Scientist: A lysine stands out among the largely hydrophobic strand residues of this site, on a cupin domain-containing protein from Endozoicomonas. The binder is a nanobody, numbered sequentially along its chain.

The target: MDITLLKESHTNDINQVIEYPQNGSPLVSVFRVELAAGESSGWHMHNVPVIAYIQSGSFELQVQHEMSNHFQSGDSMFEPVGVPINVTNKGNEPGVAIVVKVGSTEQTATVYLS

The starting nanobody: QVQLVESGGGSAQPGGSLRLSCAVSGSIYNPLGMGWFRQAPGKQRELVARILASDGGTNYADSVKGRFTISRDNGWNTVYLQSNSLKPEDSAVYYCNVRSLVREGFGEEDYWGQGTQVTVSS

The two are predicted to dock like this:
């Protein structure tokens, strides 16, 4: 058995303090998200903590048009909450992320903005 | 527009059974799954059972495992909850839910029914 700690923080990738939902019952969801080469998620906003693991590909995270972070296969993302974000596959092949949303029954986890 | 209508609720004695049905009308863009939630007075809404669109996998609350069974028809038009060995603690309003992707961009929507009351006498 070989165990490696990939990422650990009290803040997400834009230094917001991570806060678990306090209202409603827990409702955790796991998504497999595939973006074609050059494809973007479109502008969206999370209302709950979201963790992504990049299984394959090269992704750019844009936050409110003010900053960009880059992630590659094997990286973990602690995504922003409460602000617009857009994720683009910057690679030449389909990219895949496993996305965990730590939600509740009283909040829509992700809303599309554009 | 999507509408969810629950039926099959009512009164039961302890150890009895009820079969809940949820009729789904309208077009759902890309269903991710269907489920049943319940809410007792003064409590938060909780997941009872979920069935996934991806592989038909099911998930149950621990309190109902072995007693409740979720199922659906092939067309995502109806979801069922077979509720056996009912207990007074199962008394609640039961809500049908469909989770779907939004038509454009990245996001999800939840559709809810208005609920059906299940009452198990003490």
């Amino acid at each position: 058995m070989d165990i490696t700690l990939l990422k650990e923080s009290h803040t997400n990738d834009i230094n917001q303090v991570i806060e678990y939902p306090q209202n409603g019952s827990p409702l955790v969801s796991v998504f497999r998200v595939e973006l074609a080469a050059g494809e973007s998620s479109g502008w969206h906003m999370h209302n709950v903590p979201v963790i992504a693991y990049i299984q394959s590909g090269s992704f750019e995270l844009q936050v409110q048009h003010e900053m960009s972070n880059h992630f590659q296969s094997g990286d973990s993302m602690f995504e922003p909450v409460g602000v617009p974000i857009n994720v683009t596959n910057k690679g030449n092949e389909p990219g895949v992320a496993i996305v965990v949303k730590v939600g509740s029954t009283e909040q829509t986890a992700t809303v599309y903005l554009s | 527009q999507v509408q969810l209508v629950e039926s099959g609720g009512g009164s039961a004695q302890p150890g009895g059974s009820l079969r809940l049905s949820c009729a789904v009308s309208g077009s759902i863009y890309n269903p991710l799954g269907m489920g049943w939630f319940r809410q007792a007075p003064g409590k938060q809404r909780e997941l009872v059972a979920r069935i996934l669109a991806s592989d038909g996998g099911t998930n149950y609350a621990d309190s109902v495992k072995g007693r409740f069974t979720i199922s659906r028809d092939n067309g995502w038009n109806t979801v069922y909850l077979q509720s056996n060995s009912l207990k007074p603690e199962d008394s609640a309003v039961y809500y049908c839910n469909v989770r779907s992707l939004v038509r454009e961009g990245f996001g999800e929507e939840d559709y809810w029914g208005q609920g059906t009351q299940v009452t198990v006498s003490s």

How is it held?

Colleague: Binder E108 forms a salt bridge with that lysine, target K101, and binder F106 lies against it. Every structure and change in binding here is a prediction, not a measurement.

Scientist: The first round changes the binder's CDR3 with R99H and G107Q. R99 hydrogen-bonds to target S29, while G107 grazes target T110.

Colleague: It ranks far lower, with no reliable placement on the target. Histidine may lack arginine's reach, or glutamine may crowd the loop. The start remains the template, the best design so far.

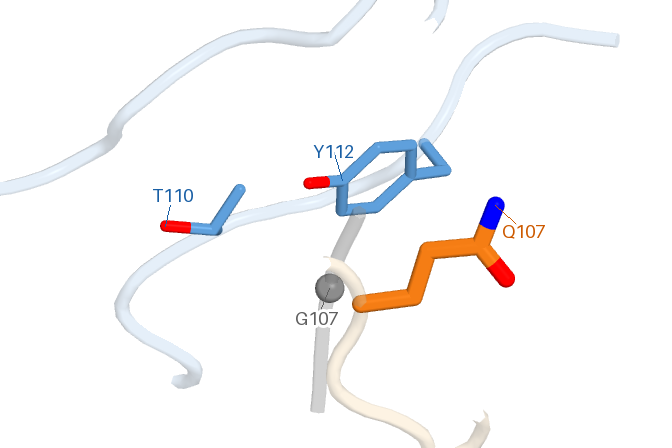
G107Q near target T110 and Y112, with the old side chain gray, the new one orange and target residues blue. The close-ups each come from a single predicted structure, whose polar contacts are dashed; a bond that most other predictions lack is treated as absent in the text.

Scientist: What about E104V, G105D and F106E? The first two positions brush target Y112. F106 rests against target V33, H44, K101 and T110, and its backbone bonds to target S41.

Colleague: Computed binding goes down sharply, and the docking is uncertain. A carboxylate is probably a poor substitute for a ring in those partly nonpolar surroundings.

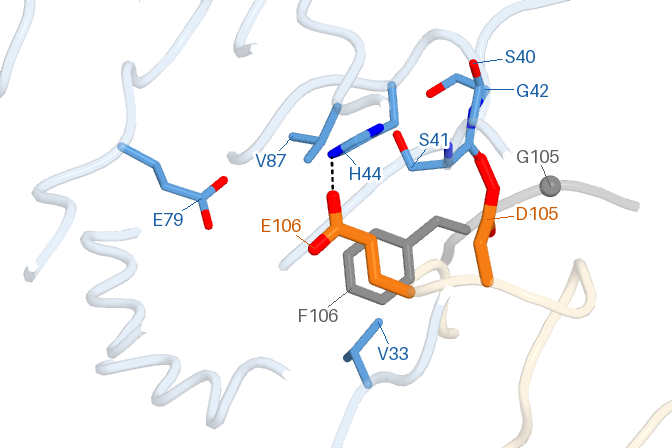
F106E and G105D near target V33, S41 and H44.

Scientist: And R99T with E108V? Besides its salt bridge, E108 leans on target F31.

Colleague: That ranks far lower and has no dependable pose. Valine cannot pair with the lysine, and threonine may be too short to reach target S29.

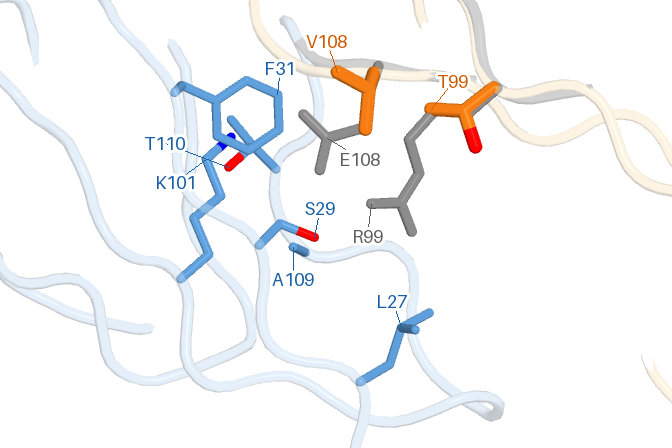
E108V and R99T laid onto the template's pose, near target S29, F31 and K101.

Scientist: Next come L32V in CDR1, G105R and G107H. L32 just meets target F31, and the glycines skim target S41, Y112 and T110.

Colleague: Computed binding falls steeply, leaving the placement unclear. Light contact need not mean spare room: glycine may permit a bend that larger residues resist.

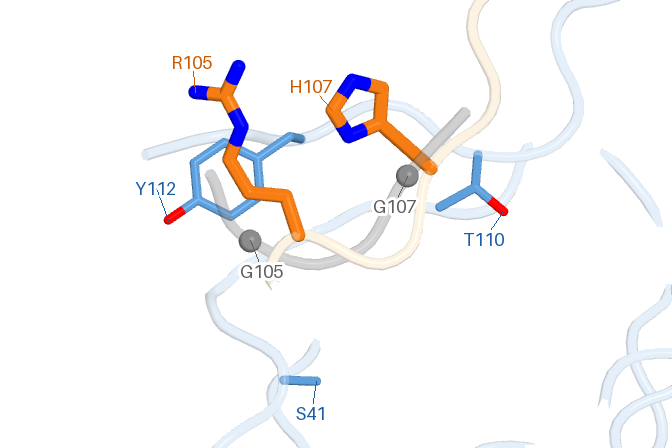
G107H and G105R near target S41, T110 and Y112.

Scientist: R99N, G105I and E108Q alter the partners of target S29, Y112 and K101. Can amides stand in for charges?

Colleague: This combination ranks far lower, without a convincing pose. Glutamine keeps glutamate's length but cannot form a salt bridge, which is one possible cause among the three changes.

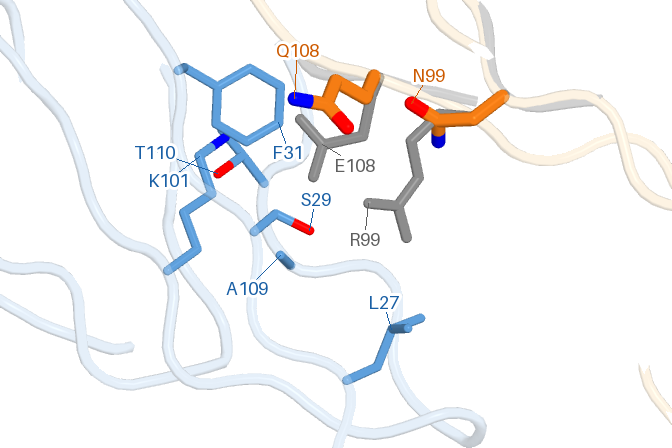
E108Q and R99N laid onto the template's pose, near target S29 and K101.

Scientist: How do L32F and G107K fare, where the old residues lightly touch target F31 and T110?

Colleague: Computed binding goes far down, and no arrangement is trustworthy. Both add bulk, so crowding is plausible.

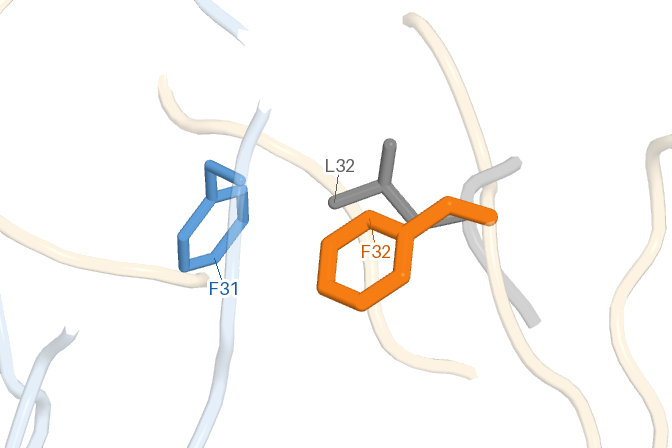
L32F laid onto the template's pose, beside target F31.

Scientist: Now G105A, F106M and E108Q, covering the stretch that meets target Y112, V33 and K101?

Colleague: The design ranks far lower and its position is unresolved. Methionine is hydrophobic but lacks a flat, rigid face, and the charge opposite the lysine is gone too.

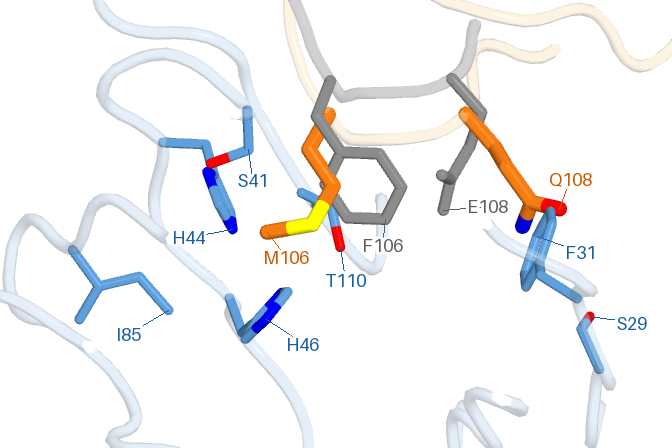
F106M and E108Q laid onto the template's pose, near target F31, H44 and H46.

Scientist: R99L, E104Y and E108Y replace charges that meet target S29, Y112 and K101. What follows?

Colleague: A large drop in computed binding, with no credible pose. The extra hydrophobic surface apparently cannot replace the hydrogen bond and salt bridge.

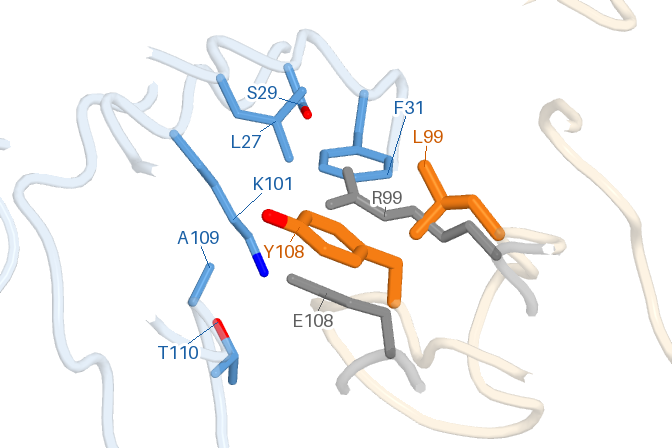
E108Y and R99L near target S29, F31 and K101.

Scientist: Take E104D and F106L, at the light contact with target Y112 and the ring against target V33 and H44.

Colleague: It ranks lower, though less drastically, and the pose is still doubtful. Leucine may fill only part of the ring's space.

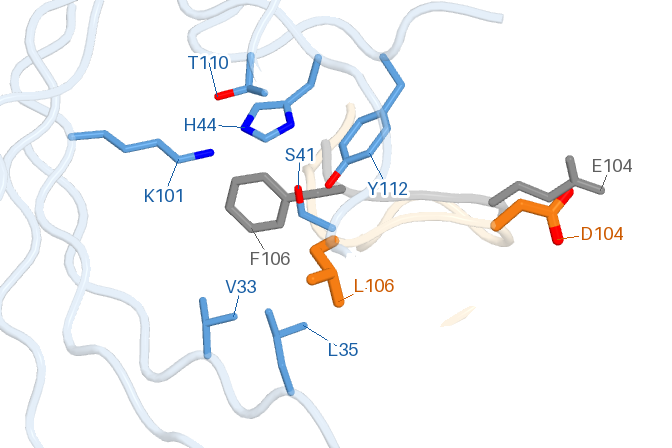
F106L and E104D near target V33, H44 and Y112.

Scientist: And G105Y with E108D, where the old residues brush target Y112 and pair with target K101?

Colleague: Computed binding goes down, again without a secure placement. Aspartate keeps the charge with less reach, though the bulky tyrosine could equally be responsible.

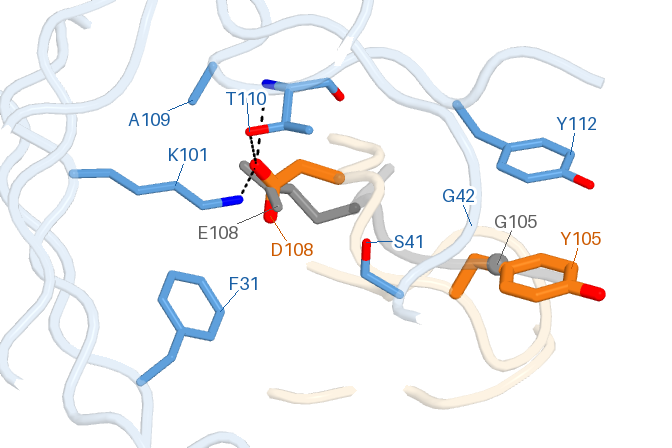
E108D and G105Y near target K101 and Y112.

Scientist: L52A and T58K change CDR2 residues with no lasting target contact. They come with G105S, at the glycine skimming target S41 and Y112.

Colleague: This ranks higher and becomes the template. S105 settles against target Y112, while A52 and K58 stay out of contact. The pose shifts: binder R50 meets target L27, and R99 bonds to the backbone of target S104 and T105. Framework Q44 and R45 lose their holds on target G24, S25 and T105. The new seating may explain the gain.

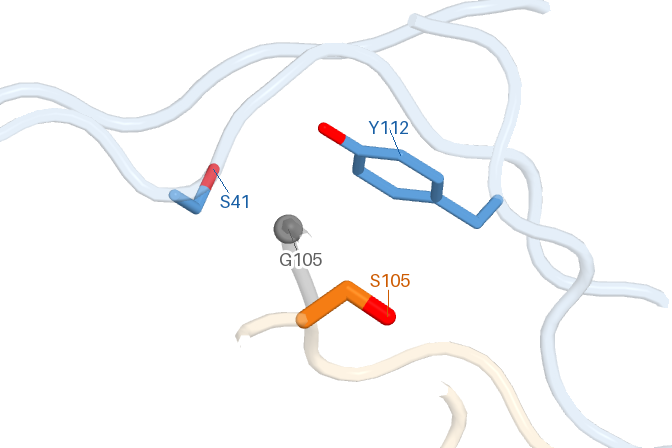
G105S near target S41 and Y112.

Scientist: What if K58T and S105G reverse two of those? K58 touches nothing steadily, and S105 rests on target Y112.

Colleague: Computed binding is about level, so the template stays. Contact with target Y112 fades and R99 loses its bond to target T105, while E108 gains one to the backbone of target T110. Only L52A now differs from the start, which points to it as the source of the earlier gain. Its effect is presumably indirect.

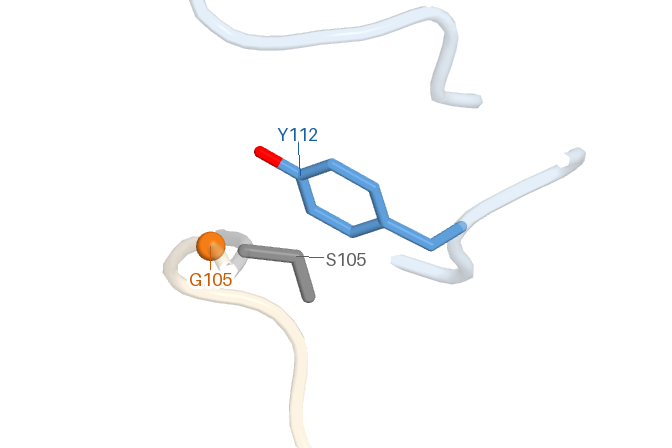
S105G beside target Y112.

Scientist: Then R99W with S105G? R99 bonds to the backbone of target S104 and T105, and S105 meets target Y112.

Colleague: It ranks far lower, with the pose undetermined. Since glycine is tolerated in the previous round, tryptophan is the likelier cause. It lacks arginine's flexible reach and multiple hydrogen-bond donors.

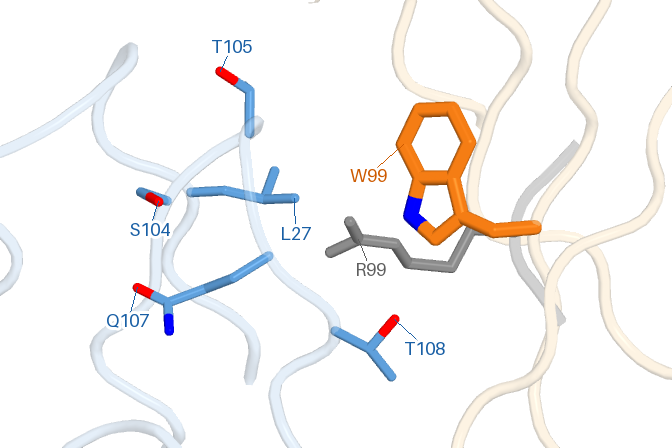
R99W near target L27, S104 and T105.

Scientist: Consider binder R50I, L101H and G107M. R50 lies on target L27, L101 grazes target F31, and G107 skims target T110 through Y112.

Colleague: Computed binding drops a long way, and the docking is unreliable. Every replacement of G107 so far accompanies a large loss, suggesting little room there, although none comes alone.

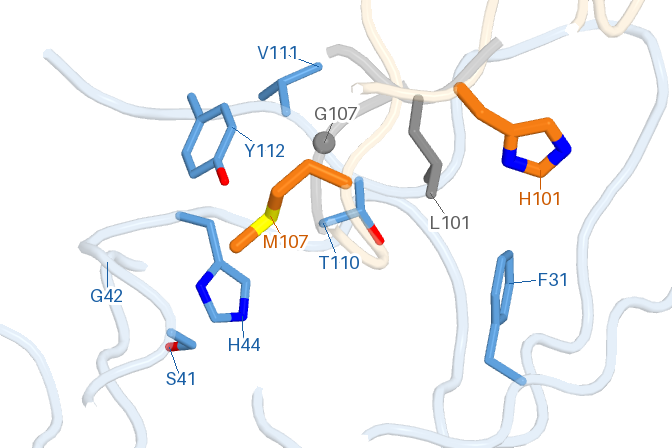
G107M and L101H near target F31, T110 and Y112.

Scientist: What of R99Y and E104P? R99 holds the target loop's backbone, while E104 now has no steady partner.

Colleague: They rank far lower, giving no clear pose. Tyrosine probably cannot reproduce arginine's bonds, and proline may also distort CDR3.

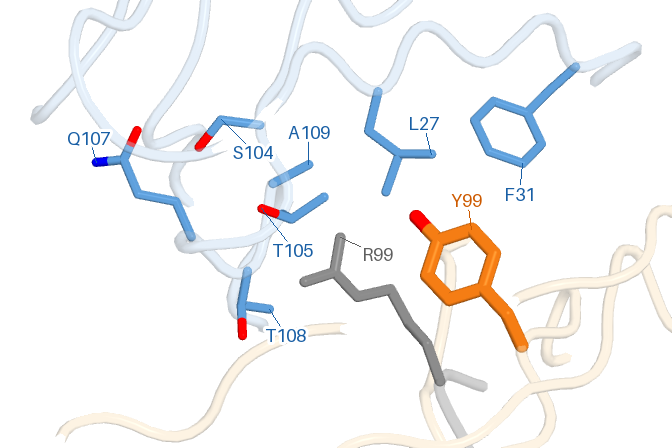
R99Y near target L27, S104 and T105.

Scientist: Next are binder S105T and D110N. The serine sits against target Y112, and the aspartate brushes target T108.

Colleague: Computed binding goes up, and both enter the template. Binder T105 keeps the Y112 contact, and N110 lightly meets target Q107 and T108. R99 trades its backbone bonds for target S29 and contact with L27, while E108 loses a bond to target A109. Threonine's methyl may suit the aromatic ring, or removing a charge may help; the two aren't separated.

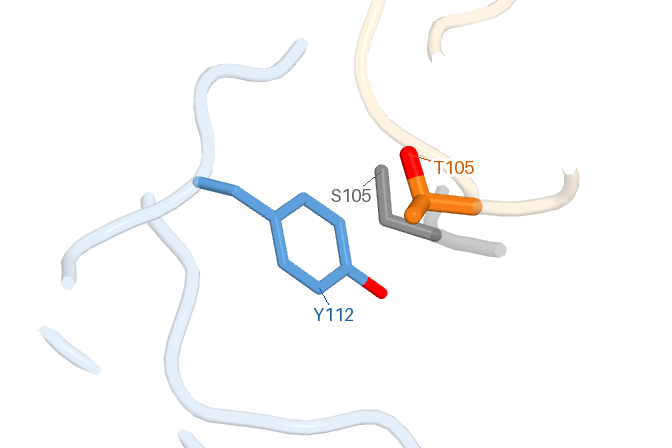
S105T beside target Y112.

Scientist: And P31L in CDR1 with E104G in CDR3, where neither old residue steadily touches the target?

Colleague: The pair ranks higher and is carried forward. Neither new residue makes steady contact, and binder R45 loses a salt bridge with target E106. The contacts don't explain the gain, though both changes could give their loops more freedom.

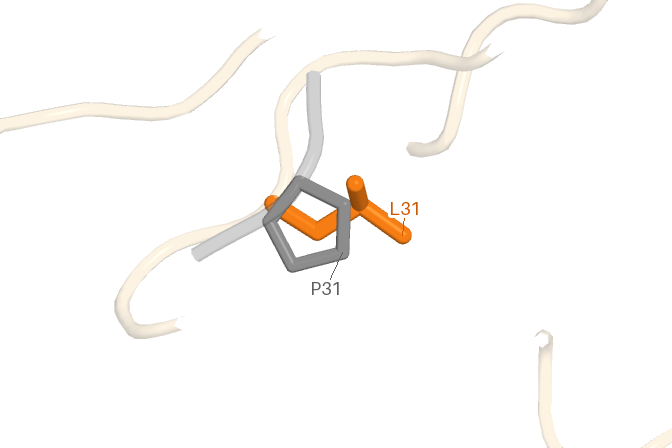
P31L, with no target residue close enough to be drawn.

Scientist: Which design is best overall?

Colleague: That last one, which ranks far higher than the start and has a confidently predicted interface. It carries P31L, L52A, T58K, E104G, S105T and D110N.

Its sequence: QVQLVESGGGSAQPGGSLRLSCAVSGSIYNLLGMGWFRQAPGKQRELVARIAASDGGKNYADSVKGRFTISRDNGWNTVYLQSNSLKPEDSAVYYCNVRSLVRGTFGEENYWGQGTQVTVSS

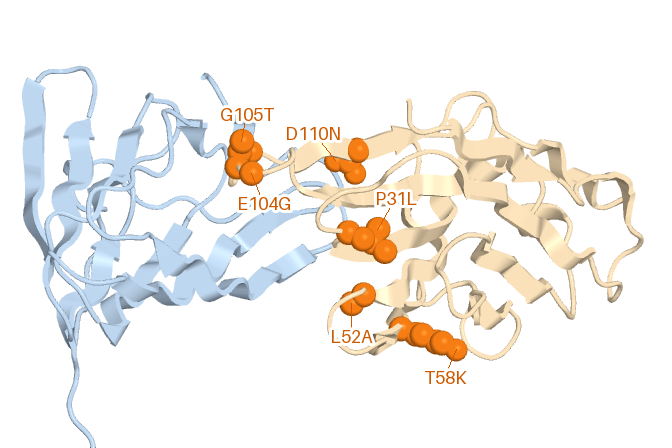
The final complex, with the target pale blue, the binder pale orange and side chains that differ from the start as orange spheres.

Scientist: So what does this target want from a binder?

Colleague: The predictions favor an aromatic ring at binder 106, which ends up against target F31, V33, H46, V99 and K101. They favor glutamate at binder 108, pairing with target K101 and bonding backbone to backbone with target T110. Arginine at binder 99 supplies both a long stem for target L27 and a polar tip for target S29.

Around that core, binder L32 covers target F31 and R50 meets target L27, while framework F37 and L47 rest on target T105 and S25. A small residue such as threonine suits binder 105, beside target Y112, and alanine is favored at binder 52.

The predictions argue against replacing binder R99, F106 or E108, even with similar residues, and against adding bulk at G107. Those warnings all come from combined changes, so each is an inference. The computed gains come from keeping that core and adjusting its edges and the loops behind it.